# Side-chain replacements in a minibinder against a flavodoxin domain

The binder covers a largely hydrophobic surface of a flavodoxin domain-containing protein from Lachnospiraceae. The surface comprises a methionine-rich loop and a neighbouring helix whose nonpolar face is bordered by basic side chains. The binder has 68 residues and presents three helices and a connecting loop to this site.

Target sequence: MRVMVVYESGTGFTRQYAEWIGEDLNCPVKPVKEVSARMAGEYDLIIYGGWVMGNMIMGLGRMKKMNPKRLVVFAVGASPEDEKTGEEIQSANQTGDLPFYYLEGGLRYKRLGFIQKMLLRIVRKSLAKKENKTEREAEMVRLLASSFDHADRAKIRTLVQSVSGSAAS

Starting binder sequence: DPFLDELVGKGFSAKTLEKHLEELREFKAQFAANGGPFYSPEMREAFAEFAEILKKAIARAKDDEDDD

Here is the predicted structure of the unmutated complex.
Amino acid sequence: MRVMVVYESGTGFTRQYAEWIGEDLNCPVKPVKEVSARMAGEYDLIIYGGWVMGNMIMGLGRMKKMNPKRLVVFAVGASPEDEKTGEEIQSANQTGDLPFYYLEGGLRYKRLGFIQKMLLRIVRKSLAKKENKTEREAEMVRLLASSFDHADRAKIRTLVQSVSGSAAS
Amino acid sequence: DPFLDELVGKGFSAKTLEKHLEELREFKAQFAANGGPFYSPEMREAFAEFAEILKKAIARAKDDEDDD
């Protein structure tokens, strides 16, 4: 089975996860901007990863339009991993039956573009004003206050094991 | 509005601020292209708020440039 990891990264967390996955699977890793539909068609499985803002997985629409034979999706975001985070992202991106993995990354404010940085600051202000915040909302207010790195290579294990099991057939 | 005051304090030209407003609109369009019909309410509100802040900053920058 021929596998390729394809990614779109913002400040490097998604690239880091994509490179770890590609190393463990011994397969090519490419940014989505370097992948054509013809190239995607040469592989039996595409593992696509995008960074998340406002529940949207960046670049996923472009990847889907390439009509890969099989697609596994991972999303990298600043939100803590929990069941609701994954469900909201899957719903917002209409992943359906596609295998999906949420991977916690972080925030690197110094690497964010001006527009993205200001949007996150405005979101944080709005959340901080909110009365009767959920625990998730309160956690997000704390996390958005400064840069952090929660990337962890161990978090890719389930994805890698699932794909490796399929590759044996 | 502390974000507006911050932008004004940075001293951006009206032309630079107009470019930022265009960049904001282009980034918003990526959400529509990527995510189907729905993205978070907080992000939608942030796009609208930031657009208004930029418009106000542009108006102030044009007034300052006209005084010279």
């Amino acid at each position: 089975m021929r596998v390729m990891v394809v990614y779109e990264s913002g400040t490097g967390f998604t690239r880091q996860y994509a490179e770890w996955i590609g190393e463990d699977l011994n397969c090519p890793v490419k940014p989505v901007k370097e992948v054509s539909a013809r190239m995607a068609g040469e592989y039996d499985l595409i593992i696509y990863g995008g960074w998340v803002m406002g529940n949207m997985i960046m670049g996923l629409g472009r990847m889907k339009k390439m009509n890969p034979k099989r697609l596994v999706v991972f999303a990298v975001g600043a939100s803590p991993e929990d069941e609701k985070t994954g469900e909201e992202i899957q719903s917002a991106n209409q992943t359906g039956d596609l295998p999906f993995y949420y991977l916690e990354g972080g925030l690197r404010y110094k690497r964010l573009g001006f527009i993205q940085k200001m949007l996150l600051r405005i979101v944080r202000k709005s959340l901080a004003k909110k009365e009767n915040k959920t625990e998730r909302e309160a956690e997000m207010v704390r996390l958005l206050a400064s840069s952090f790195d929660h990337a962890d290579r161990a978090k890719i294990r389930t994805l890698v094991q699932s794909v490796s099991g399929s590759a044996a057939s | 509005d502390p974000f507006l005051d911050e932008l004004v304090g940075k001293g951006f030209s009206a032309k630079t601020l107009e470019k930022h407003l265009e960049e904001l609109r282009e980034f918003k369009a990526q959400f529509a292209a990527n995510g189907g019909p729905f993205y978070s309410p907080e992000m939608r509100e942030a796009f609208a708020e930031f657009a208004e802040i930029l418009k106000k900053a542009i108006a102030r920058a044009k007034d300052d440039e006209d005084d010279d």

All structures are models, and the effects on binding are predictions drawn from them, not measurements.

Each candidate is built from the incumbent, the best design so far, and compared with it. Replaced residues always belong to the binder, and their contact partners to the target.

## F27D/G35M

Phe27, in the binder's second helix, lies against target Trp51, Met53, Gln116 and Leu119, while Gly35 in the loop has no stable partner. The modelled interface deteriorates sharply. Neither new residue holds a contact, and the binder moves on the target. A small carboxylate is probably a poor substitute for a ring that spans both the target's loop and its helix.

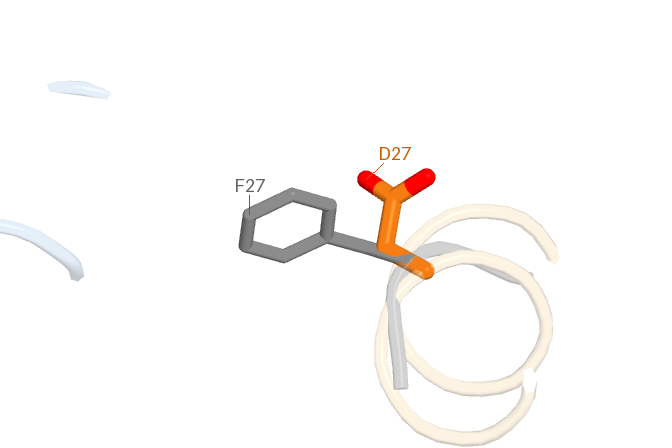
F27D, with the old binder laid onto the new pose, has no target residue near enough to draw; close-ups show old side chains gray, new ones orange and target residues blue. Dashes in these pictures mark polar contacts in a single prediction; a bond that most other predictions lack is treated as absent in the text.

## L24V/N34F

Leu24, also in the second helix, rests on target Ile115 and Leu119, and Asn34 in the binder's loop skims the stretch from Met56 to Gly61. This pair brings a severe deterioration in the modelled interface. The binder cannot be placed reliably, so no contacts are available to explain the result.

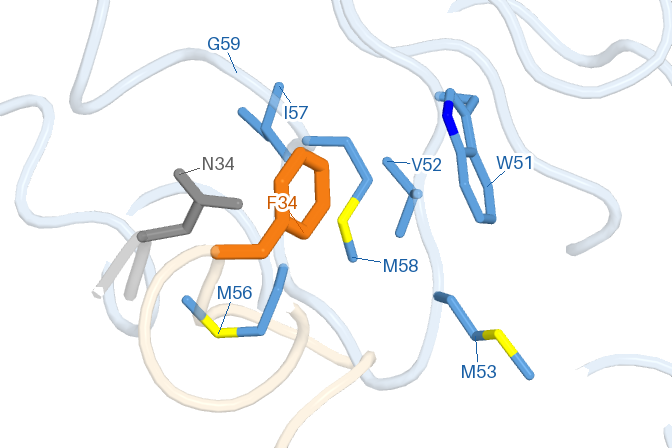
N34F, laid onto the earlier pose, near target Trp51, Met53 and Met56 to Gly59.

## L24M/N34L

The same positions now receive flexible methionine, in place of the leucine on target Ile115 and Leu119, and leucine, in place of the asparagine beside the target loop. Again the modelled interface deteriorates greatly. No dependable placement emerges, and either replacement could be responsible.

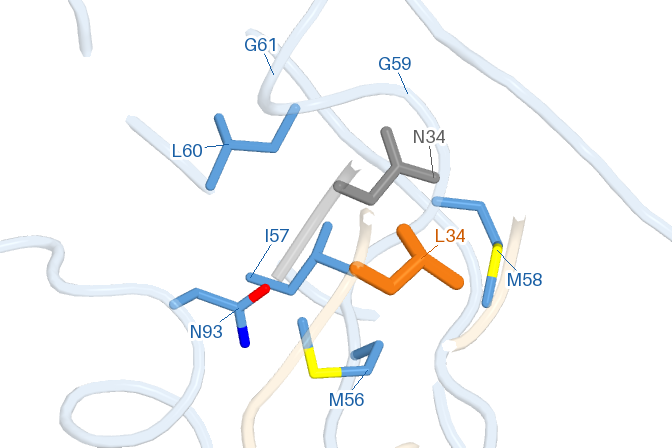
N34L, laid onto the earlier pose, near target Met56 to Gly61 and Asn93.

## H20K/Q30R

His20 leans on target Phe114, whereas Gln30, further along the second helix, has no lasting contact. The modelled interface improves, and this candidate becomes the incumbent. Lys20 retains the Phe114 contact, Arg30 forms a salt bridge with target Glu8, and binder Ser40 gains a backbone hydrogen bond to Gly54. The new charge pair may help, but its effect is not separated from that of Lys20.

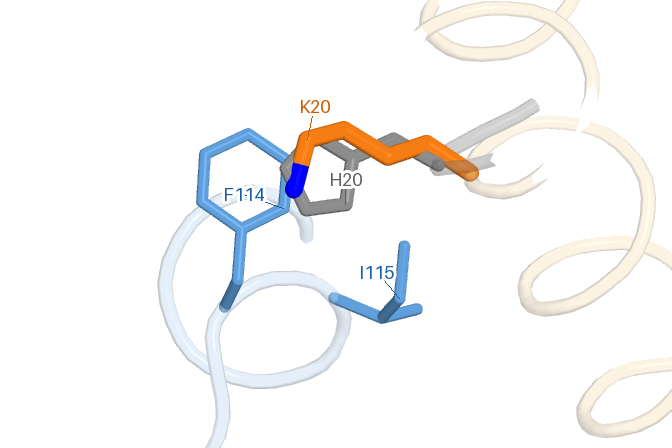
H20K beside target Phe114 and Ile115.

## F3H/R30N

Phe3, in the first helix, covers target Met118, Arg121, Ile122 and Lys125, and Arg30 pairs with Glu8. A large deterioration of the modelled interface follows. His3 keeps the ring's partners except Arg121, Asn30 has none, and binder Phe27 loses Trp51 and Met58. A more polar ring may suit this patch less well, although the salt bridge disappears at the same time.

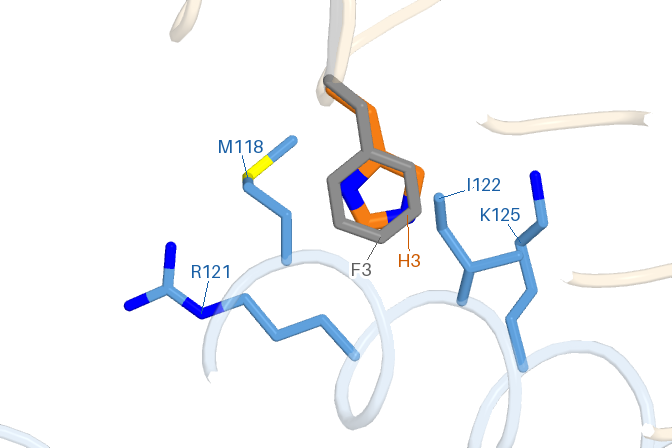
F3H, with the old binder laid onto the new pose, against target Met118, Arg121, Ile122 and Lys125.

## L24F/N34Y

Leu24 contacts target Ile115 and Leu119. In the incumbent, Asn34 rests on Met56 and hydrogen-bonds to the Gly61 backbone. With aromatic rings at both positions, the modelled interface deteriorates steeply. The binder is displaced, Phe24 keeps only Leu119, and Tyr34 lies on Met56 and Met58 without the hydrogen bond. The added bulk may not fit the original arrangement.

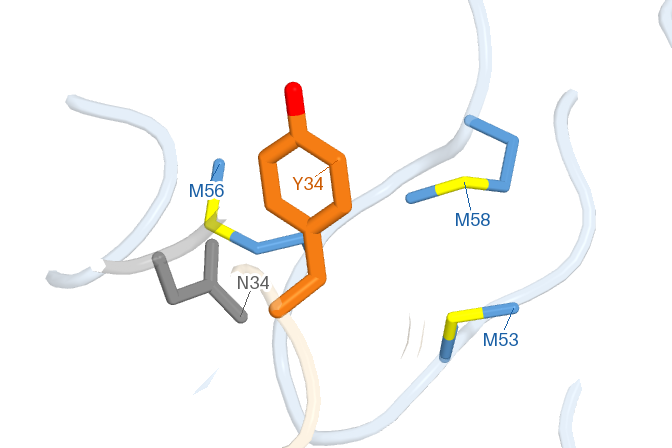
N34Y, with the old binder laid onto the new pose, beside target Met53, Met56 and Met58.

## R30M/F31L

Arg30 supplies the salt bridge to target Glu8, and Phe31 sits among Met53, Met56 and Met58. Here the modelled interface deteriorates substantially. The binder settles differently, with Met30 reaching Met53 and Leu31 lacking any stable contact. Methionines pack well around aromatic rings, so removing the ring plausibly contributes.

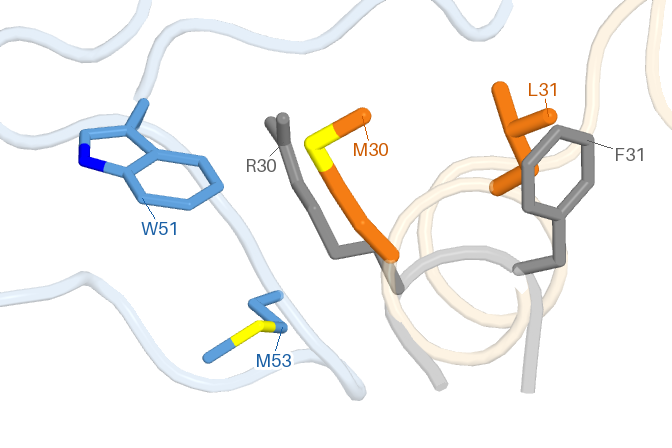
F31L and R30M, with the old binder laid onto the new pose, near target Trp51 and Met53.

## K20L/M43Q

Lys20 touches target Phe114, while Met43, in the third helix, fits against Met53, Gly54, Leu119 and Val123. The outcome is a major deterioration of the modelled interface. Leu20 adds a contact with Ile115, but Gln43 only brushes Met53, Gly54 and Val123. An amide in this nonpolar recess is the likelier liability.

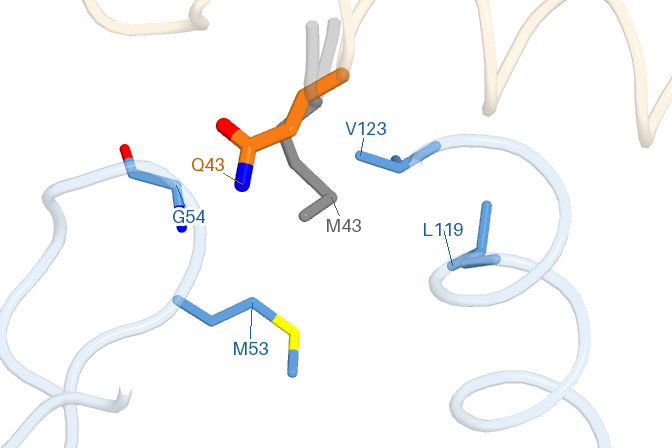
M43Q near target Met53, Gly54, Leu119 and Val123.

## F27H/Y39S

Phe27 spans target Trp51, Met53, Met58, Gln116 and Leu119, and Tyr39 in the loop lies on Met56. The modelled interface deteriorates heavily. His27 contacts only Ile115, Ser39 has no stable partner, and binder Asn34 and Ser40 lose their hydrogen bonds to the target backbone. As with aspartate, a polar group at position 27 seems unable to hold the hydrophobic centre.

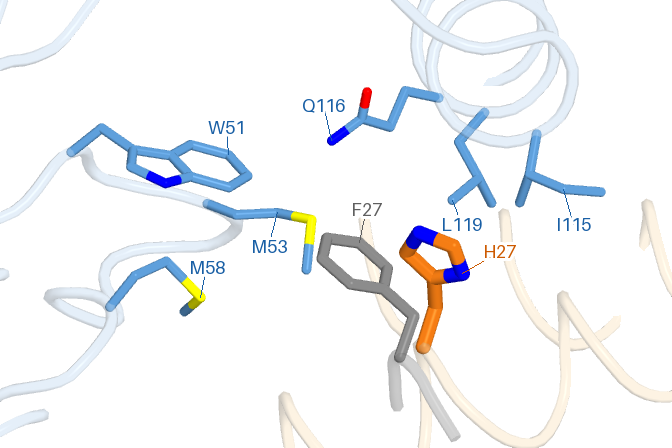
F27H among target Trp51, Met53, Met58, Ile115, Gln116 and Leu119.

## F31V/F47S

Phe31 contacts target Met53, Met56 and Met58, and Phe47, in the third helix, contacts Leu119. Shrinking both makes the modelled interface deteriorate severely. Val31 no longer reaches Met53, and Ser47 scarcely meets Leu119. Lost nonpolar packing at either site could account for this.

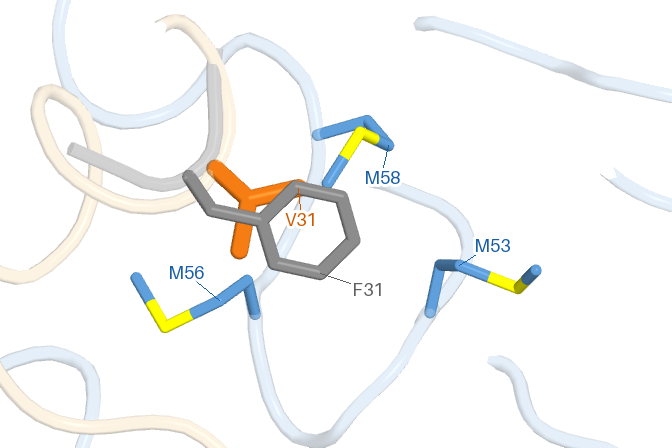
F31V beside target Met53, Met56 and Met58.

## E23W/F31Y

Glu23 rests against target Ile115, and Phe31 occupies the methionine cluster. The modelled interface deteriorates. Trp23 still contacts Ile115, while Tyr31 keeps Met53 and Met56 but exchanges Met58 for Gly54. The backbone hydrogen bond from binder Ser40 to Gly54 disappears, perhaps because the added hydroxyl disturbs the fit nearby.

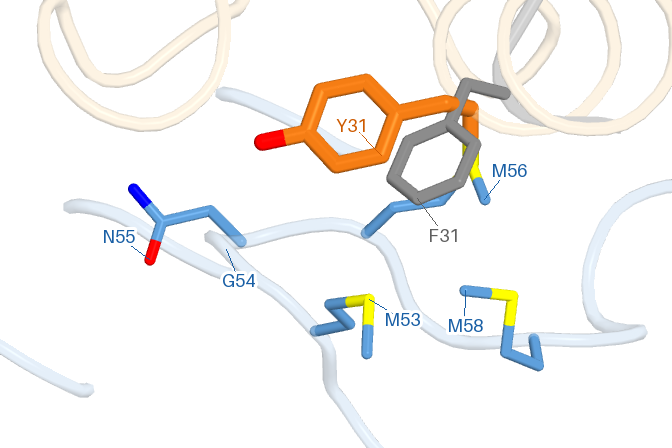
F31Y near target Met53 to Met56 and Met58.

## R30Y/F38E

Arg30 pairs with target Glu8, and Phe38 in the loop lies over Ala92 and Gln94. For this candidate, too, the modelled interface deteriorates. Tyr30 hydrogen-bonds to Glu8 and touches Met58, while Glu38 retains only Ala92. The cost may lie in the lost ring at position 38, the lost charge pair, or both.

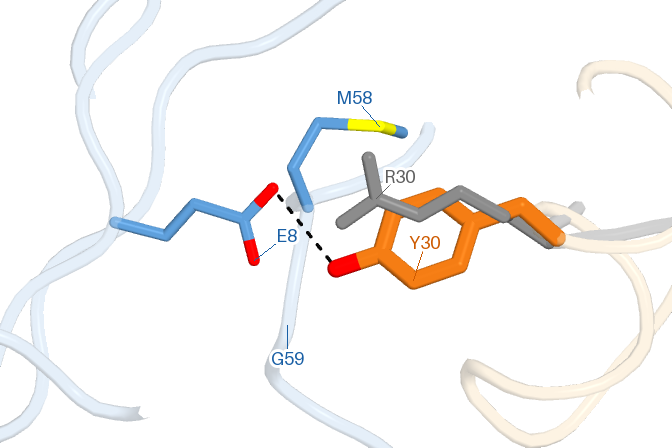
R30Y beside target Glu8, Met58 and Gly59.

## Y39N/M43L

Tyr39 lies on target Met56, and Met43 contacts Met53, Gly54, Leu119 and Val123. The modelled interface improves, so both replacements join H20K/Q30R in the incumbent. Asn39 hydrogen-bonds to Asn55 and the Glu88 backbone, and Leu43 preserves the packing with Met53 and Leu119.

The backbones of binder Gly35 and Gly36 gain hydrogen bonds to target Gln94 and Ala92, respectively, although binder Ser40 loses its bond to Gly54. A better-seated loop is a plausible explanation, but neither replacement is tested alone.

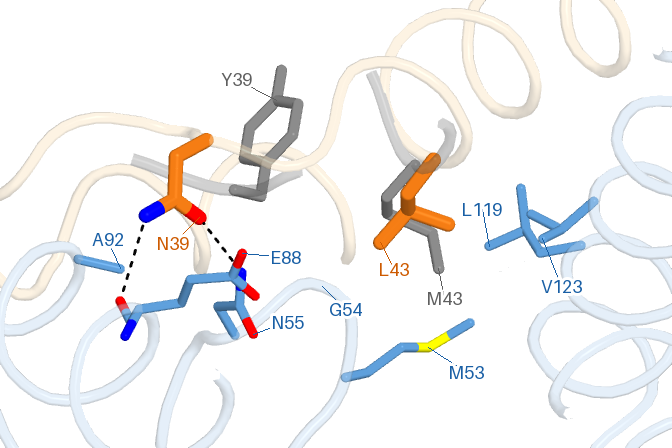
M43L and Y39N with target Met53, Gly54, Asn55, Glu88, Ala92, Leu119 and Val123.

## L24T/N34D

Leu24 contacts target Ile115 and Leu119. Asn34 now nestles against Met56, Leu60 and Asn93, hydrogen-bonding to Asn93 and the backbones of Ile57 and Gly61. The modelled interface undergoes a large deterioration. Thr24 keeps only Ile115, and Asp34 merely grazes Gly61. Aspartate resembles asparagine in shape, but its side chain cannot donate hydrogen bonds, which probably undoes this network.

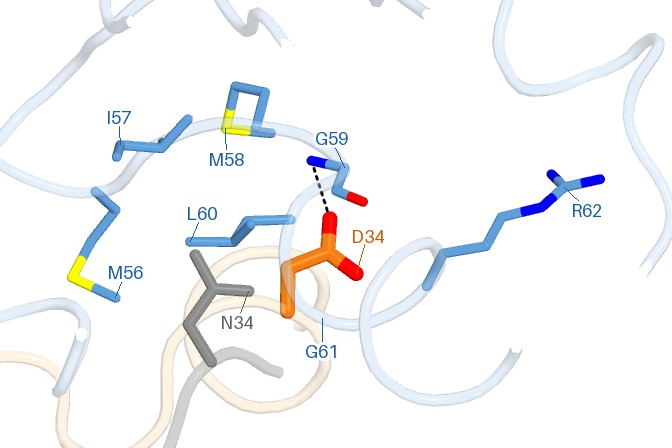
N34D beside the target segment from Met56 to Arg62.

## F31W/P37D

Phe31 sits among target Met53, Met56 and Met58, and Pro37 in the loop lightly touches Ser91 and Ala92. The result is a deterioration of the modelled interface. Trp31 hydrogen-bonds to the Met53 backbone but loses Met58, and Asp37 has no lasting contact. Binder Asn34 loses its bonds to Ile57 and Asn93, suggesting that the larger ring or the missing proline unsettles the loop.

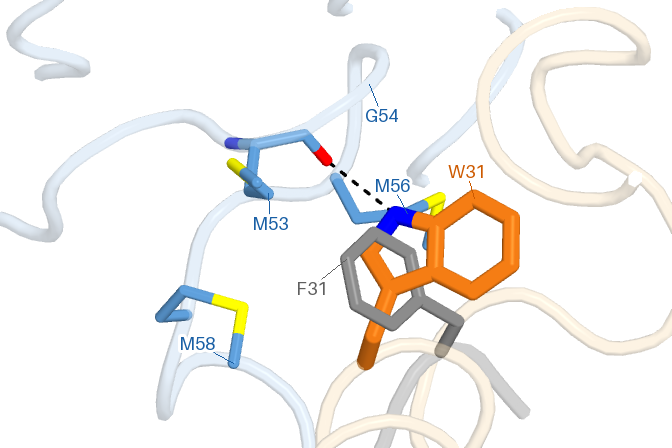
F31W near target Met53, Gly54, Met56 and Met58.

## A46W/I53Q

Both positions lie in the third helix, where Ala46 meets target Ile122 and Ile53 only just reaches it. The modelled interface deteriorates drastically. With no trustworthy placement of the binder, the cause is uncertain: tryptophan may crowd the target helix, or glutamine may weaken the binder's own packing.

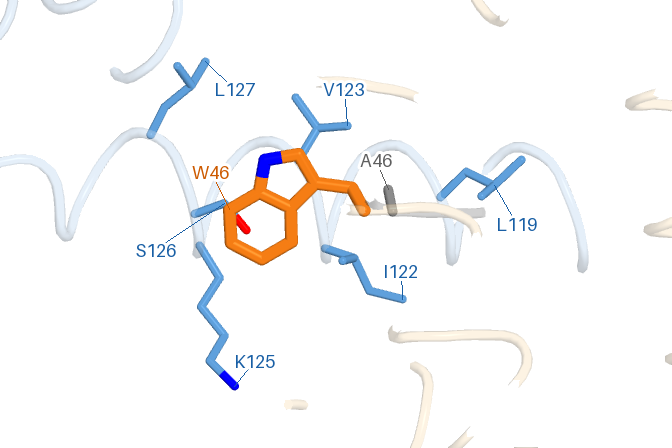
A46W, laid onto the earlier pose, near target Leu119, Ile122, Val123 and Lys125 to Leu127.

## L24T/F50L

Leu24 rests on target Ile115 and Leu119, while Phe50, in the third helix, covers Phe114, Ile115, Met118, Leu119 and Ile122. The modelled interface is essentially unchanged, and the incumbent stays. Thr24 makes only faint contact with Ile115. Leu50 keeps Met118, Leu119 and Ile122, and binder Leu54 picks up Phe114, possibly compensating. Since threonine is tolerated here, N34D is the likelier cause of the deterioration with L24T/N34D.

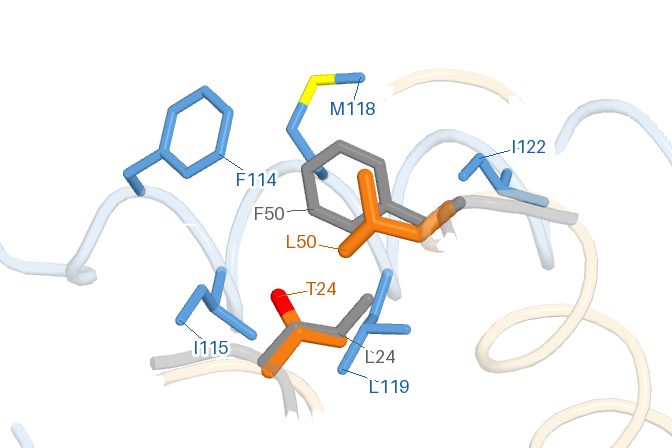
F50L and L24T against target Phe114, Ile115, Met118, Leu119 and Ile122.

## K20Y/L43N

Lys20 leans on target Phe114, and Leu43 on Met53 and Leu119. With these replaced, the modelled interface deteriorates sharply. Tyr20 contacts Phe114 and Ile115, but Asn43 only skims Gly54 and Val123, and binder Asn34 loses Met56 and its bond to Ile57. The echo of K20L/M43Q suggests that position 43 needs a nonpolar side chain, though both candidates also replace Lys20.

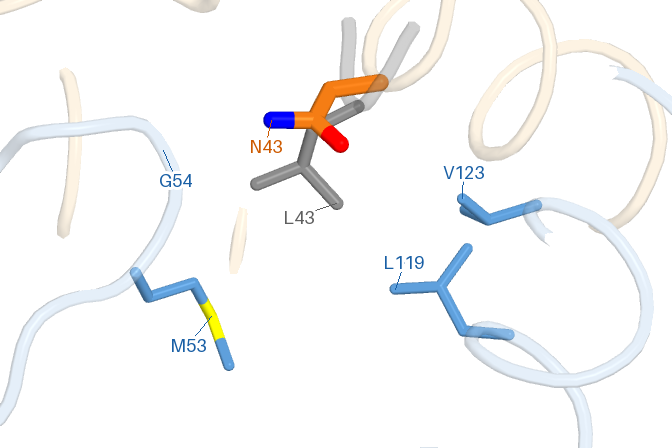
L43N near target Met53, Gly54, Leu119 and Val123.

## E23K/R30Q

Glu23 touches target Ile115, and Arg30 forms the salt bridge with Glu8. The modelled interface holds about level, leaving the incumbent in place. Lys23 only brushes Ile115, and Gln30 lies loosely by Met56 and Met58. The salt bridge therefore appears dispensable in this background, unless Lys23 offsets its loss.

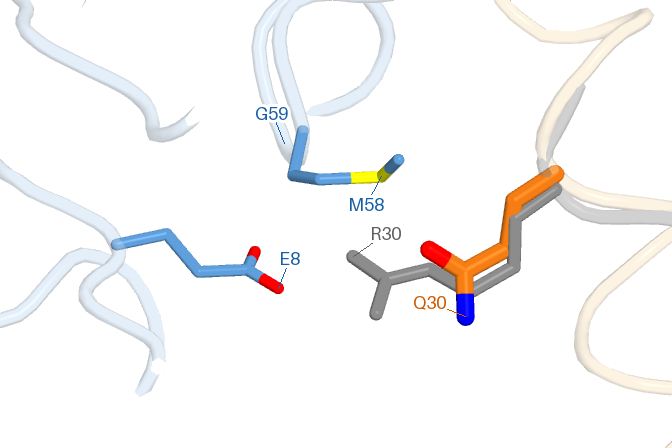
R30Q near target Glu8, Met58 and Gly59.

## The resulting design and what the target wants

The best design carries H20K/Q30R/Y39N/M43L. Its modelled interface improves on that of the starting binder and is predicted with confidence.

Final binder sequence: DPFLDELVGKGFSAKTLEKKLEELREFKARFAANGGPFNSPELREAFAEFAEILKKAIARAKDDEDDD

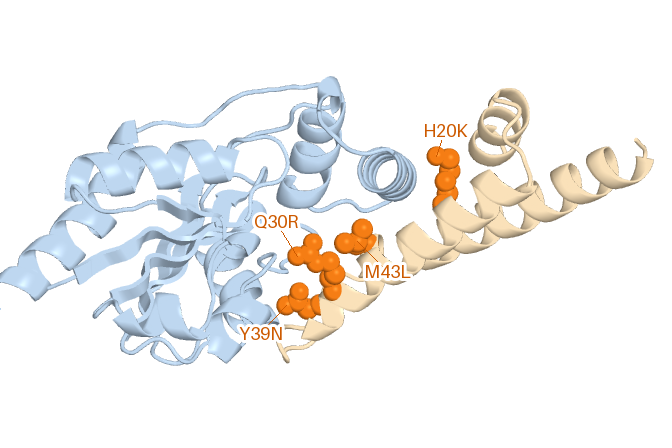
The final complex, with the target pale blue, the binder pale orange and side chains that differ from the start as orange spheres.

Because all replacements come in pairs, preferences at single positions are inferences. The predictions favor a hydrophobic centre, with binder Phe27 bridging the target's loop and helix, Phe31 among its methionines, and leucine or methionine at position 43 against Met53 and Leu119. Binder Phe3, Phe47 and a nonpolar residue at position 50 extend this cover along the target helix.

In the binder's loop, the predictions favor neutral amides: Asn34 for the target's Ile57 and Gly61 backbones and Asn93, and Asn39 for Asn55 and the Glu88 backbone. Lys20 and Arg30 accompany an improvement, but the salt bridge to target Glu8 does not appear essential, and positions 23, 24 and 50 allow some variation.

The models argue against polar side chains at binder positions 27 and 43, and against smaller or larger substitutes for Phe31. They also disfavor replacing Asn34, even with the similarly shaped aspartate, and, more tentatively, adding bulk at Ala46.